# Antibody variants against a lactoylglutathione lyase family enzyme

The target was a catechol 2,3-dioxygenase-like lactoylglutathione lyase family enzyme from Actinomycetes.

Target sequence: MNPQPRFTLAATTLDAPDAHELAQFYQGLLGWPMRKVEPGWVEIAPPDGSPGLSFQTEPLFARPRWPSTRSEQQMMMHLDIEVNDLSSAVEHALALGATVADFQPQDDVRVLFDPAGHPFCLFVRTGPSA

Starting antibody Fv, with heavy chain (HC) and light chain (LC) each numbered sequentially: VH: QVQLVQSGAEVKKPGSSVKVSCKASGYLFSNHLLSWVRQAPGQGLEYLGFILPIFDLRNYNEKFKGRVTITADKSTSTAYMELSSLRSEDTAVYYCARLLFNTDDERHRAVWGQGTMVTVSS VL: DVVMTQSPLSLPVTLGQPASISCRSSQSLLLEGENTRLNWFQQRPGQSPRRLIYKASNRDSGVPDRFSGSGSGTDFTLKISRVEAEDVGVYYCMQSIQLRPTFGQGTKLEIK

In silico complex, binder last:
Amino acid sequence: MNPQPRFTLAATTLDAPDAHELAQFYQGLLGWPMRKVEPGWVEIAPPDGSPGLSFQTEPLFARPRWPSTRSEQQMMMHLDIEVNDLSSAVEHALALGATVADFQPQDDVRVLFDPAGHPFCLFVRTGPSA
Amino acid sequence: QVQLVQSGAEVKKPGSSVKVSCKASGYLFSNHLLSWVRQAPGQGLEYLGFILPIFDLRNYNEKFKGRVTITADKSTSTAYMELSSLRSEDTAVYYCARLLFNTDDERHRAVWGQGTMVTVSS
Amino acid sequence: DVVMTQSPLSLPVTLGQPASISCRSSQSLLLEGENTRLNWFQQRPGQSPRRLIYKASNRDSGVPDRFSGSGSGTDFTLKISRVEAEDVGVYYCMQSIQLRPTFGQGTKLEIK
């Protein structure tokens, strides 16, 4: 029998009006070095080889709506970012250009928008089921 | 339209406390940083601190840490700044302000309250 | 803290003439791309401050086009192309690269 195919998640890609500007936000937030910088395309990844983020300039980019409505662009996917302290992480994200979402469903999560409008969550783990 | 309306002028004795209120209207109060800034007579602007009401996230200028308390009541869209152990050099106009440091959206422009004069004298 | 230094601190100007105010920061205010965290505020006599410029060069809504901002990194300039009587007041630069901002000392603009 043939060997089973191997799959490795290389990165998650985010669309933006300007890939370079959005990549700089996440570089400041996560502390990850840039791996590739091209017109309309940027990659960042942790030094340890874990999957990173990629950023793609989309000329037709529409800011997602969250919480979702029937008629507006849905977020589809979002990033969950574990932090060691919610208050300092929120302060850091705001200084870099994040904004705060109106709807905050959980006390141990903070929902923010990146500069392109993608929702993302900062959270702390509160137990094995988190 | 966005407005910040502050409580009236106060005259205080040294060693006492003052609490200034700032009522917001025309925007989502809980979701934005609200700052406090003061200006002594004939002097420049001095930043005191901010609150982000939705998370009750507070940050104070180190100079005033221990004497300043900034709070918010989300249900009335009102922020408060309390300064304790007043000294004569605390005589100033105190402003609340929405300062939009991280956005270029015209709809979220900077707005200042009208100011509250606090006079500390024996 | 980021130290903001303005010059001149006093600026007498003839009505209708240009004015120029300098602001220098103790560290770069460039966050990323063109996102420079430098703001200019105007305070007319007896009034609250009002923002004129954000991101070093972008005029706030309702600010006359005779006001312009320029500069990058640590050196910034506010210019008024033709000073009018209503421009009398104190002008402040303010950094917002940190979440707790700091202000310059202020420049008092007066009509000669």
């Amino acid at each position: 029998m043939n060997p089973q195919p191997r799959f490795t998640l290389a990165a998650t890609t985010l669309d933006a009006p300007d890939a370079h500007e959005l990549a700089q936000f996440y570089q400041g937030l996560l502390g990850w070095p840039m791996r590739k910088v091209e017109p309309g395309w940027v990659e960042i990844a942790p030094p340890d080889g874990s999957p990173g983020l990629s950023f793609q300039t989309e000329p037709l980019f529409a800011r997602p709506r969250w919480p979702s409505t029937r008629s507006e662009q849905q977020m589809m996917m979002h990033l969950d970012i574990e932090v060691n302290d919610l208050s300092s992480a929120v302060e850091h994200a705001l200084a870099l250009g994040a904004t705060v979402a109106d709807f905050q469903p959980q006390d141990d999560v903070r929902v923010l928008f990146d500069p392109a409008g993608h929702p993302f969550c900062l959270f702390v783990r509160t137990g094995p089921s988190a | 339209q966005v407005q910040l309306v502050q409580s009236g002028a106060e005259v205080k004795k040294p060693g006492s406390s003052v609490k200034v209120s700032c009522k917001a209207s025309g925007y989502l109060f809980s979701n934005h940083l609200l700052s406090w800034v003061r200006q002594a007579p004939g002097q420049g602007l001095e930043y005191l601190g901010f609150i982000l009401p939705i998370f009750d996230l507070r940050n104070y200028n180190e100079k005033f840490k221990g004497r300043v308390t900034i709070t918010a009541d989300k249900s009335t869209s009102t922020a408060y700044m309390e300064l304790s152990s007043l000294r004569s050099e605390d005589t100033a106009v105190y402003y609340c302000a929405r300062l939009l440091f991280n956005t270029d959206d015209e709809r979220h422009r900077a707005v200042w309250g009208q100011g509250t004069m606090v006079t500390v004298s024996s | 803290d980021v130290v903001m230094t303005q010059s001149p601190l006093s600026l007498p100007v003839t009505l209708g003439q240009p004015a120029s105010i300098s602001c220098r920061s103790s560290q770069s205010l460039l966050l990323e791309g063109e996102n420079t965290r430098l703001n200019w505020f105007q305070q007319r006599p007896g009034q609250s401050p009002r923002r004129l410029i954000y991101k070093a060069s972008n005029r706030d809504s309702g600010v006359p086009d005779r006001f312009s901002g320029s500069g990058s990194g640590t050196d910034f300039t506010l210019k008024i192309s033709r000073v009018e009587a209503e421009d009398v007041g104190v002008y402040y630069c303010m950094q917002s690269i940190q979440l707790r901002p700091t202000f310059g000392q202020g420049t008092k603009l007066e009509i000669k």

All structures and binding outcomes here were computed predictions, and none was measured.

## The CDR1 and CDR3 loops

The first mutant changed HC asparagine 31 to arginine in CDR-H1 and LC leucine 31 to tyrosine in CDR-L1. The starting design had no reliable pose, so neither old residue had assignable contacts. The pair was predicted to impair binding. Its placement was also uncertain, leaving no structural explanation, and the starting design remained the parent, the best design so far.

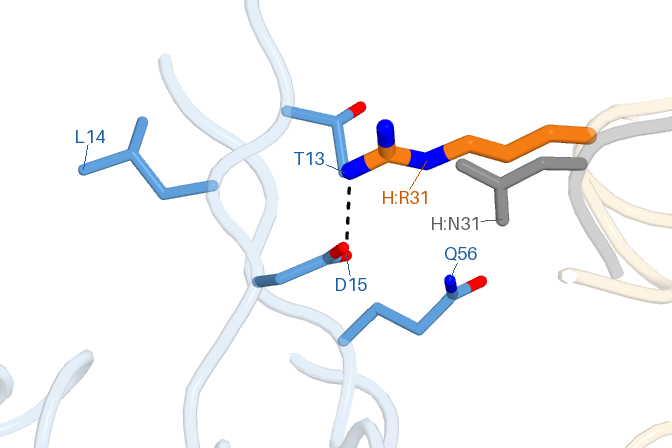
HC asparagine 31 to arginine near target Thr13, Leu14, Asp15 and Gln56, with the parent overlaid on the mutant's pose (old side chain gray, new orange, target residues blue). In every panel, a dashed line is a polar contact in that particular model; the text counts only contacts that most of the models share.

Next came HC leucine 28 to arginine in CDR-H1, with LC leucine 99 to phenylalanine in CDR-L3. Neither leucine's partners could be identified. The mutant underperformed in silico and was dropped. It still could not be placed reliably, and neither edit could be blamed individually.

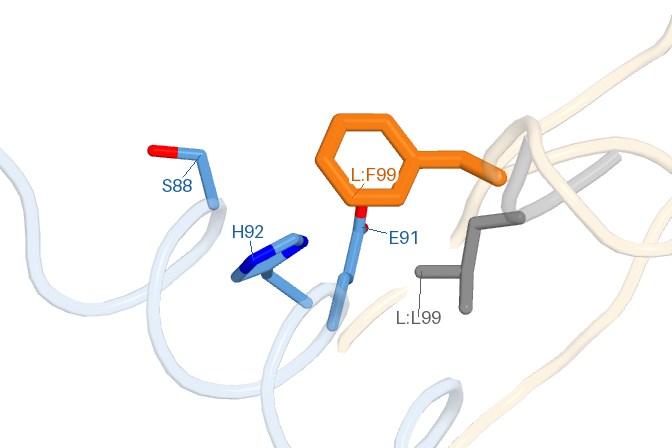
LC leucine 99 to phenylalanine near target Ser88, Glu91 and His92, with the parent overlaid on the mutant's pose.

In CDR-H3, HC phenylalanine 101 to proline replaced another residue with undefined contacts. This mutant was more likely to bind, by the model, and became the parent. The proline made no consistent contact with the target, although contacts elsewhere could now be read. Because proline restricts the backbone, it may have helped by shaping the loop.

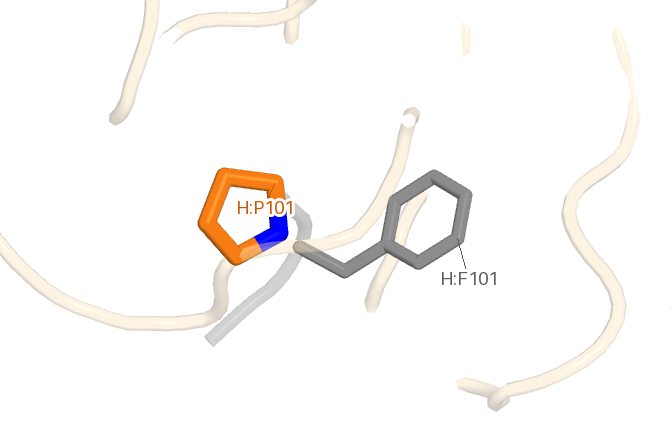
HC phenylalanine 101 to proline, with the parent overlaid on the mutant's pose and no target residue near enough to draw.

## CDR-H2 and LC position 31

HC phenylalanine 50 to threonine removed a CDR-H2 ring that only grazed target Glu91. The modelled interface deteriorated sharply, and the pose became uncertain. So slight a contact did not explain the loss; the ring may instead have supported the antibody's own loops.

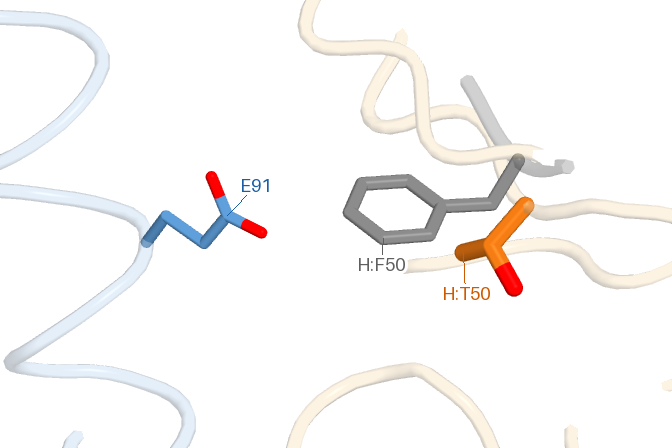
HC phenylalanine 50 to threonine beside target Glu91.

Further along CDR-H2, HC phenylalanine 55 to asparagine replaced a ring lying against target Val90, Val100, Gln104 and Arg110. The mutant was predicted to bind far more weakly and had no dependable placement. A short, neutral amide probably gave up the nonpolar packing without supplying anything comparable.

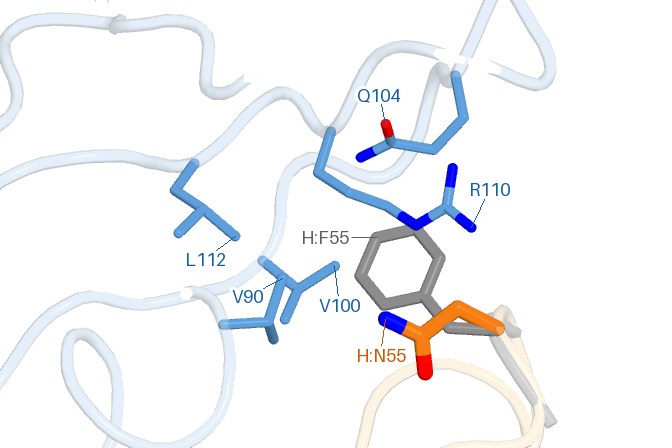
HC phenylalanine 55 to asparagine, overlaid on the parent's pose, among target Val90, Val100, Gln104 and Arg110.

LC leucine 31 to tyrosine was then tried alone, in a parent where the leucine rested against target Leu96. The edit was predicted to impair binding severely. No trustworthy pose remained, suggesting that the larger, hydroxyl-bearing ring fitted poorly where two leucines had met.

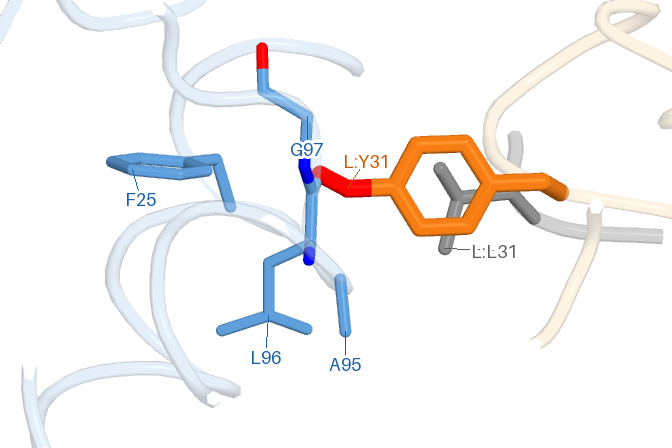
LC leucine 31 to tyrosine near target Phe25, Ala95, Leu96 and Gly97.

Back in CDR-H2, HC leucine 57 to tyrosine altered a residue lying along a target helix at Ser87, Val90 and Glu91. By the model, this mutant was much less likely to bind. Its position on the target was unresolved, perhaps because the helix left too little room for an aromatic ring.

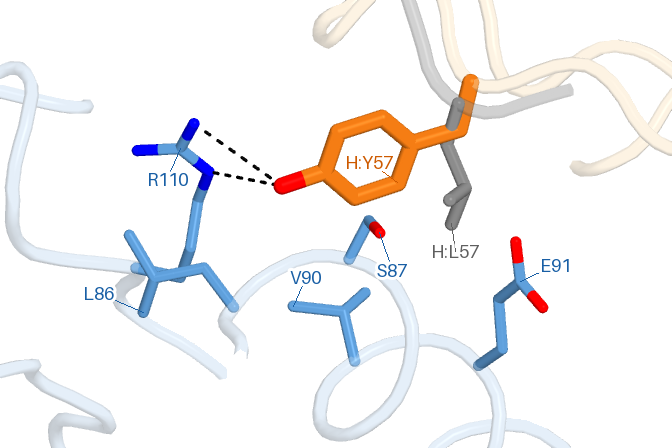
HC leucine 57 to tyrosine near target Ser87, Val90 and Glu91.

HC isoleucine 54 to arginine changed a CDR-H2 side chain that touched target Gln104. The mutant underperformed badly in silico and could not be docked with confidence. A long, positive side chain may have been unwelcome near target Arg110. The parent still carried HC Pro101 as its only edit.

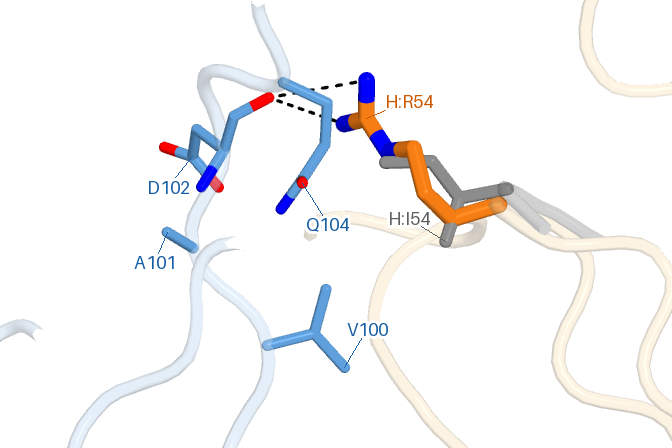
HC isoleucine 54 to arginine near target Val100, Asp102 and Gln104.

## The surfaces around target Glu21 and Gln104

Two CDR-L1 edits came together: LC glutamate 32 to asparagine and LC glutamate 34 to lysine. LC Glu32 had lain against target Glu21 and Gln24, while LC Glu34 had no lasting contact. The modelled interface improved greatly, and both edits were carried forward. LC Asn32 kept the same partners, and LC Lys34 just brushed target Glu21. Removing negative charge beside an acidic patch plausibly relieved repulsion, though this mutant could not divide the credit between the edits.

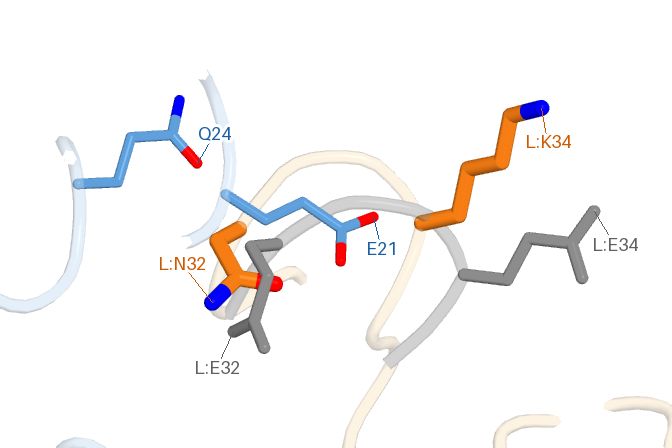
LC glutamate 32 to asparagine and glutamate 34 to lysine beside target Glu21 and Gln24.

HC isoleucine 54 to leucine was paired with HC threonine 103 to tyrosine in CDR-H3. The isoleucine had contacted target Gln104, and the threonine had scarcely reached target Gly97. Binding was predicted to be weaker, so the parent stayed. HC Leu54 still met target Gln104, and HC Tyr103 settled against target Thr99. These contacts did not explain the decline.

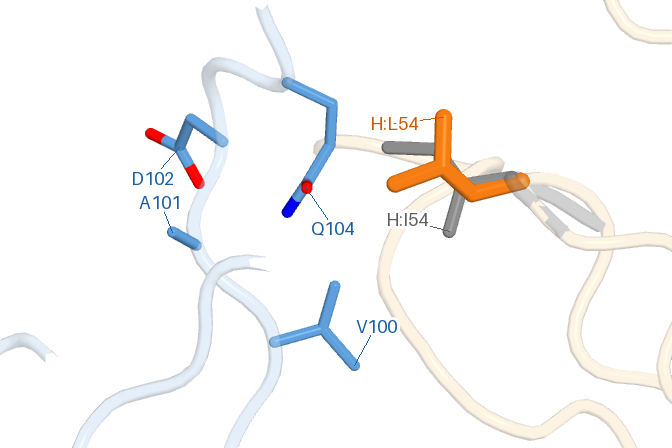
HC isoleucine 54 to leucine near target Val100, Asp102 and Gln104.

HC phenylalanine 55 to glutamate again removed the ring from target Val90, Val100, Gln104 and Arg110. This mutant was predicted to bind more tightly and became the parent. HC Glu55 lay against target Ser87 and Val90 and formed a salt bridge with target Arg110. HC Asn31 gained contact with target Val100 and a hydrogen bond to the backbone of target Asp102. HC Ile54 reached target Arg110, while HC Leu57 lost target Ser87 and Val90. The charge pair and these shifts probably compensated for the missing ring, whereas neutral asparagine could offer no salt bridge.

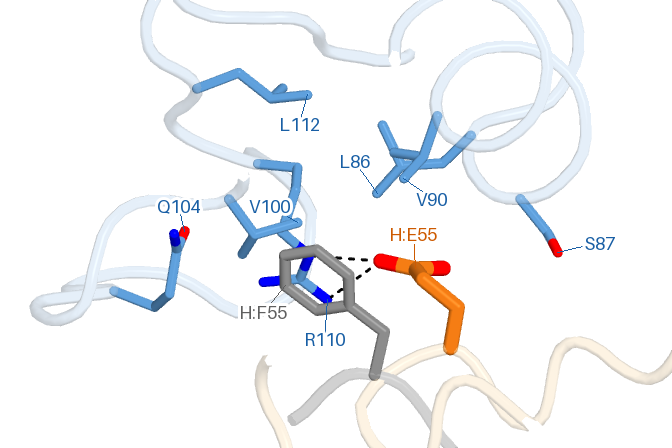
HC phenylalanine 55 to glutamate among target Ser87, Val90, Val100, Gln104 and Arg110.

## HC position 57 and CDR-L1

HC leucine 57 to valine was combined with LC lysine 34 to serine. In this parent, the leucine touched target Glu91, while the lysine lay against target Asp18 and Glu21, forming a salt bridge with the aspartate. The modelled interface deteriorated markedly. HC Val57 met target Ser87 and Glu91, but LC Ser34 only skimmed target Glu21. LC Leu31 lost target Leu96, and LC Asn32 lost target Phe25. Meanwhile HC Leu33 reached target Leu94, and HC Glu55 touched target Leu86 and hydrogen-bonded through its own backbone to target Ser87. The light-chain losses apparently outweighed those gains.

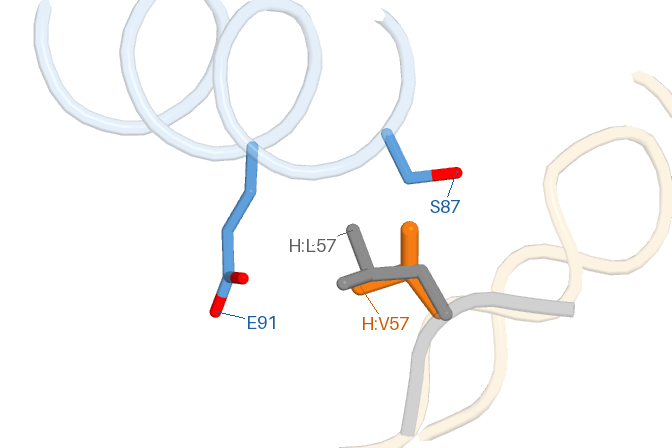
HC leucine 57 to valine beside target Ser87 and Glu91.

Another mutant joined LC leucine 31 to isoleucine with LC lysine 34 to asparagine. The leucine had contacted target Leu96, and the lysine target Asp18 and Glu21. The model rated binding far less likely. LC Ile31 merely grazed target Gln24, LC Asn34 made a backbone hydrogen bond to target Glu21, and LC Asn32 lost its packing against target Gln24 and Phe25. Losing both the nonpolar contact and the salt bridge probably loosened the loop's hold.

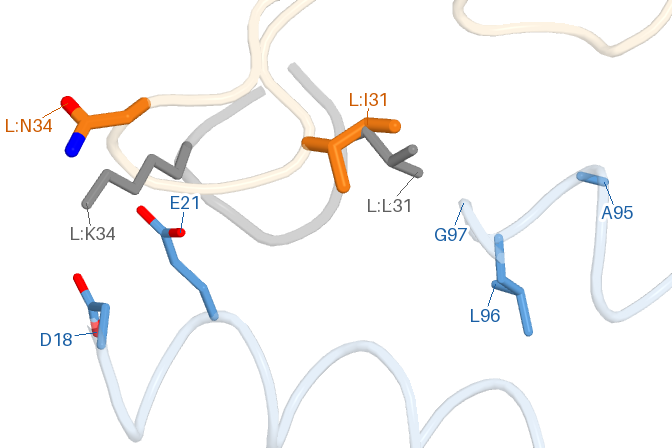
LC leucine 31 to isoleucine and lysine 34 to asparagine near target Asp18, Glu21 and Leu96.

On its own, LC lysine 34 to serine replaced the same partner of target Asp18 and Glu21. The edit was predicted to impair binding. Serine hydrogen-bonded to target Glu21 through both backbone and side chain, but the salt bridge was gone. LC Asn32 also lost target Glu21 and Phe25, and HC Glu55 lost target Ser87. Hydrogen bonds seemed a poor substitute for lysine's reach and charge. The decline was smaller than with HC Val57 included, suggesting that valine had carried its own cost.

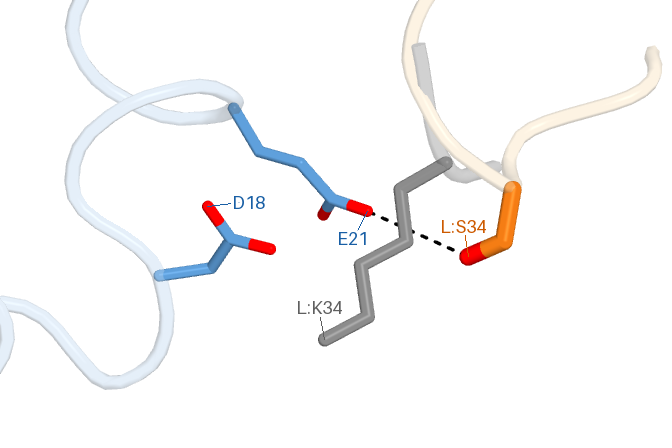
LC lysine 34 to serine beside target Asp18 and Glu21.

LC asparagine 32 to arginine changed a residue that nestled against target Glu21, Gln24 and Phe25 and hydrogen-bonded to the backbone of target Leu96. The mutant underperformed the parent in silico. Arginine preserved those contacts, but LC Leu31 lost target Leu96, and LC Lys34 lost its salt bridge to target Asp18 and its packing against target Glu21. The bulkier side chain probably displaced its neighbours.

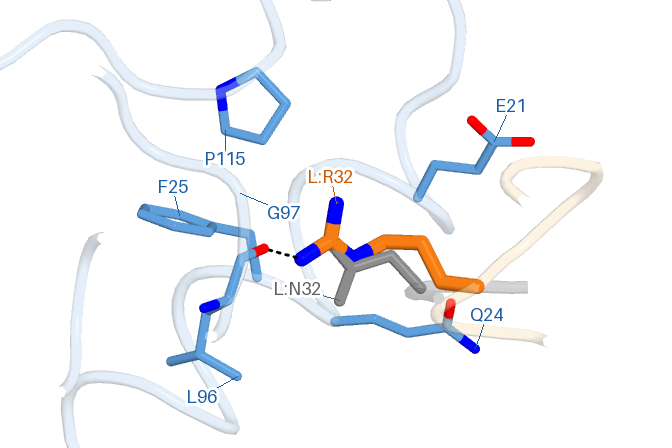
LC asparagine 32 to arginine among target Glu21, Gln24, Phe25 and Leu96.

## The whole interface

The best design overall carried HC Glu55, HC Pro101, LC Asn32 and LC Lys34. It was predicted to bind far more tightly than the starting design, with a confidently modelled interface.

Final sequence: VH: QVQLVQSGAEVKKPGSSVKVSCKASGYLFSNHLLSWVRQAPGQGLEYLGFILPIEDLRNYNEKFKGRVTITADKSTSTAYMELSSLRSEDTAVYYCARLLPNTDDERHRAVWGQGTMVTVSS VL: DVVMTQSPLSLPVTLGQPASISCRSSQSLLLNGKNTRLNWFQQRPGQSPRRLIYKASNRDSGVPDRFSGSGSGTDFTLKISRVEAEDVGVYYCMQSIQLRPTFGQGTKLEIK

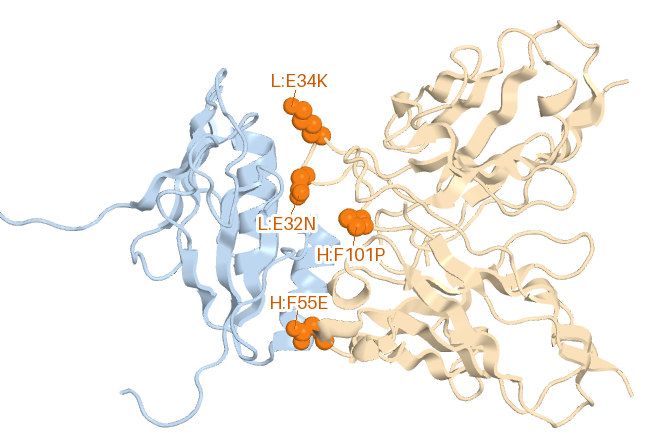
The final complex, with the target pale blue, the antibody pale orange and side chains differing from the start as orange spheres.

On the heavy chain, the predictions favored an acidic residue at position 55 facing target Arg110, flanked by aliphatic HC Ile54 and Leu57. HC Phe50 and Pro101 seemed to support loop shape, and the proline ultimately touched target Thr99. HC Asn31 hydrogen-bonded to the target backbone at Ala101 and Asp102, HC Asn59 hydrogen-bonded to target Glu91, and HC Leu28 rested on target Asp102, though none of these three was edited alone.

On the light chain, the predictions favored leucine at 31 against target Leu96, a compact neutral amide at 32, and a long, positive side chain at 34 beside target Asp18. LC Leu99, also never edited alone, covered target Glu91, Leu94 and Ala95. The model disfavored tyrosine at LC 31 or HC 57, arginine at HC 54 or LC 32, small neutral polar residues at HC 50, HC 55 or LC 34, and paired glutamates at LC 32 and 34 beside the target's acidic patch.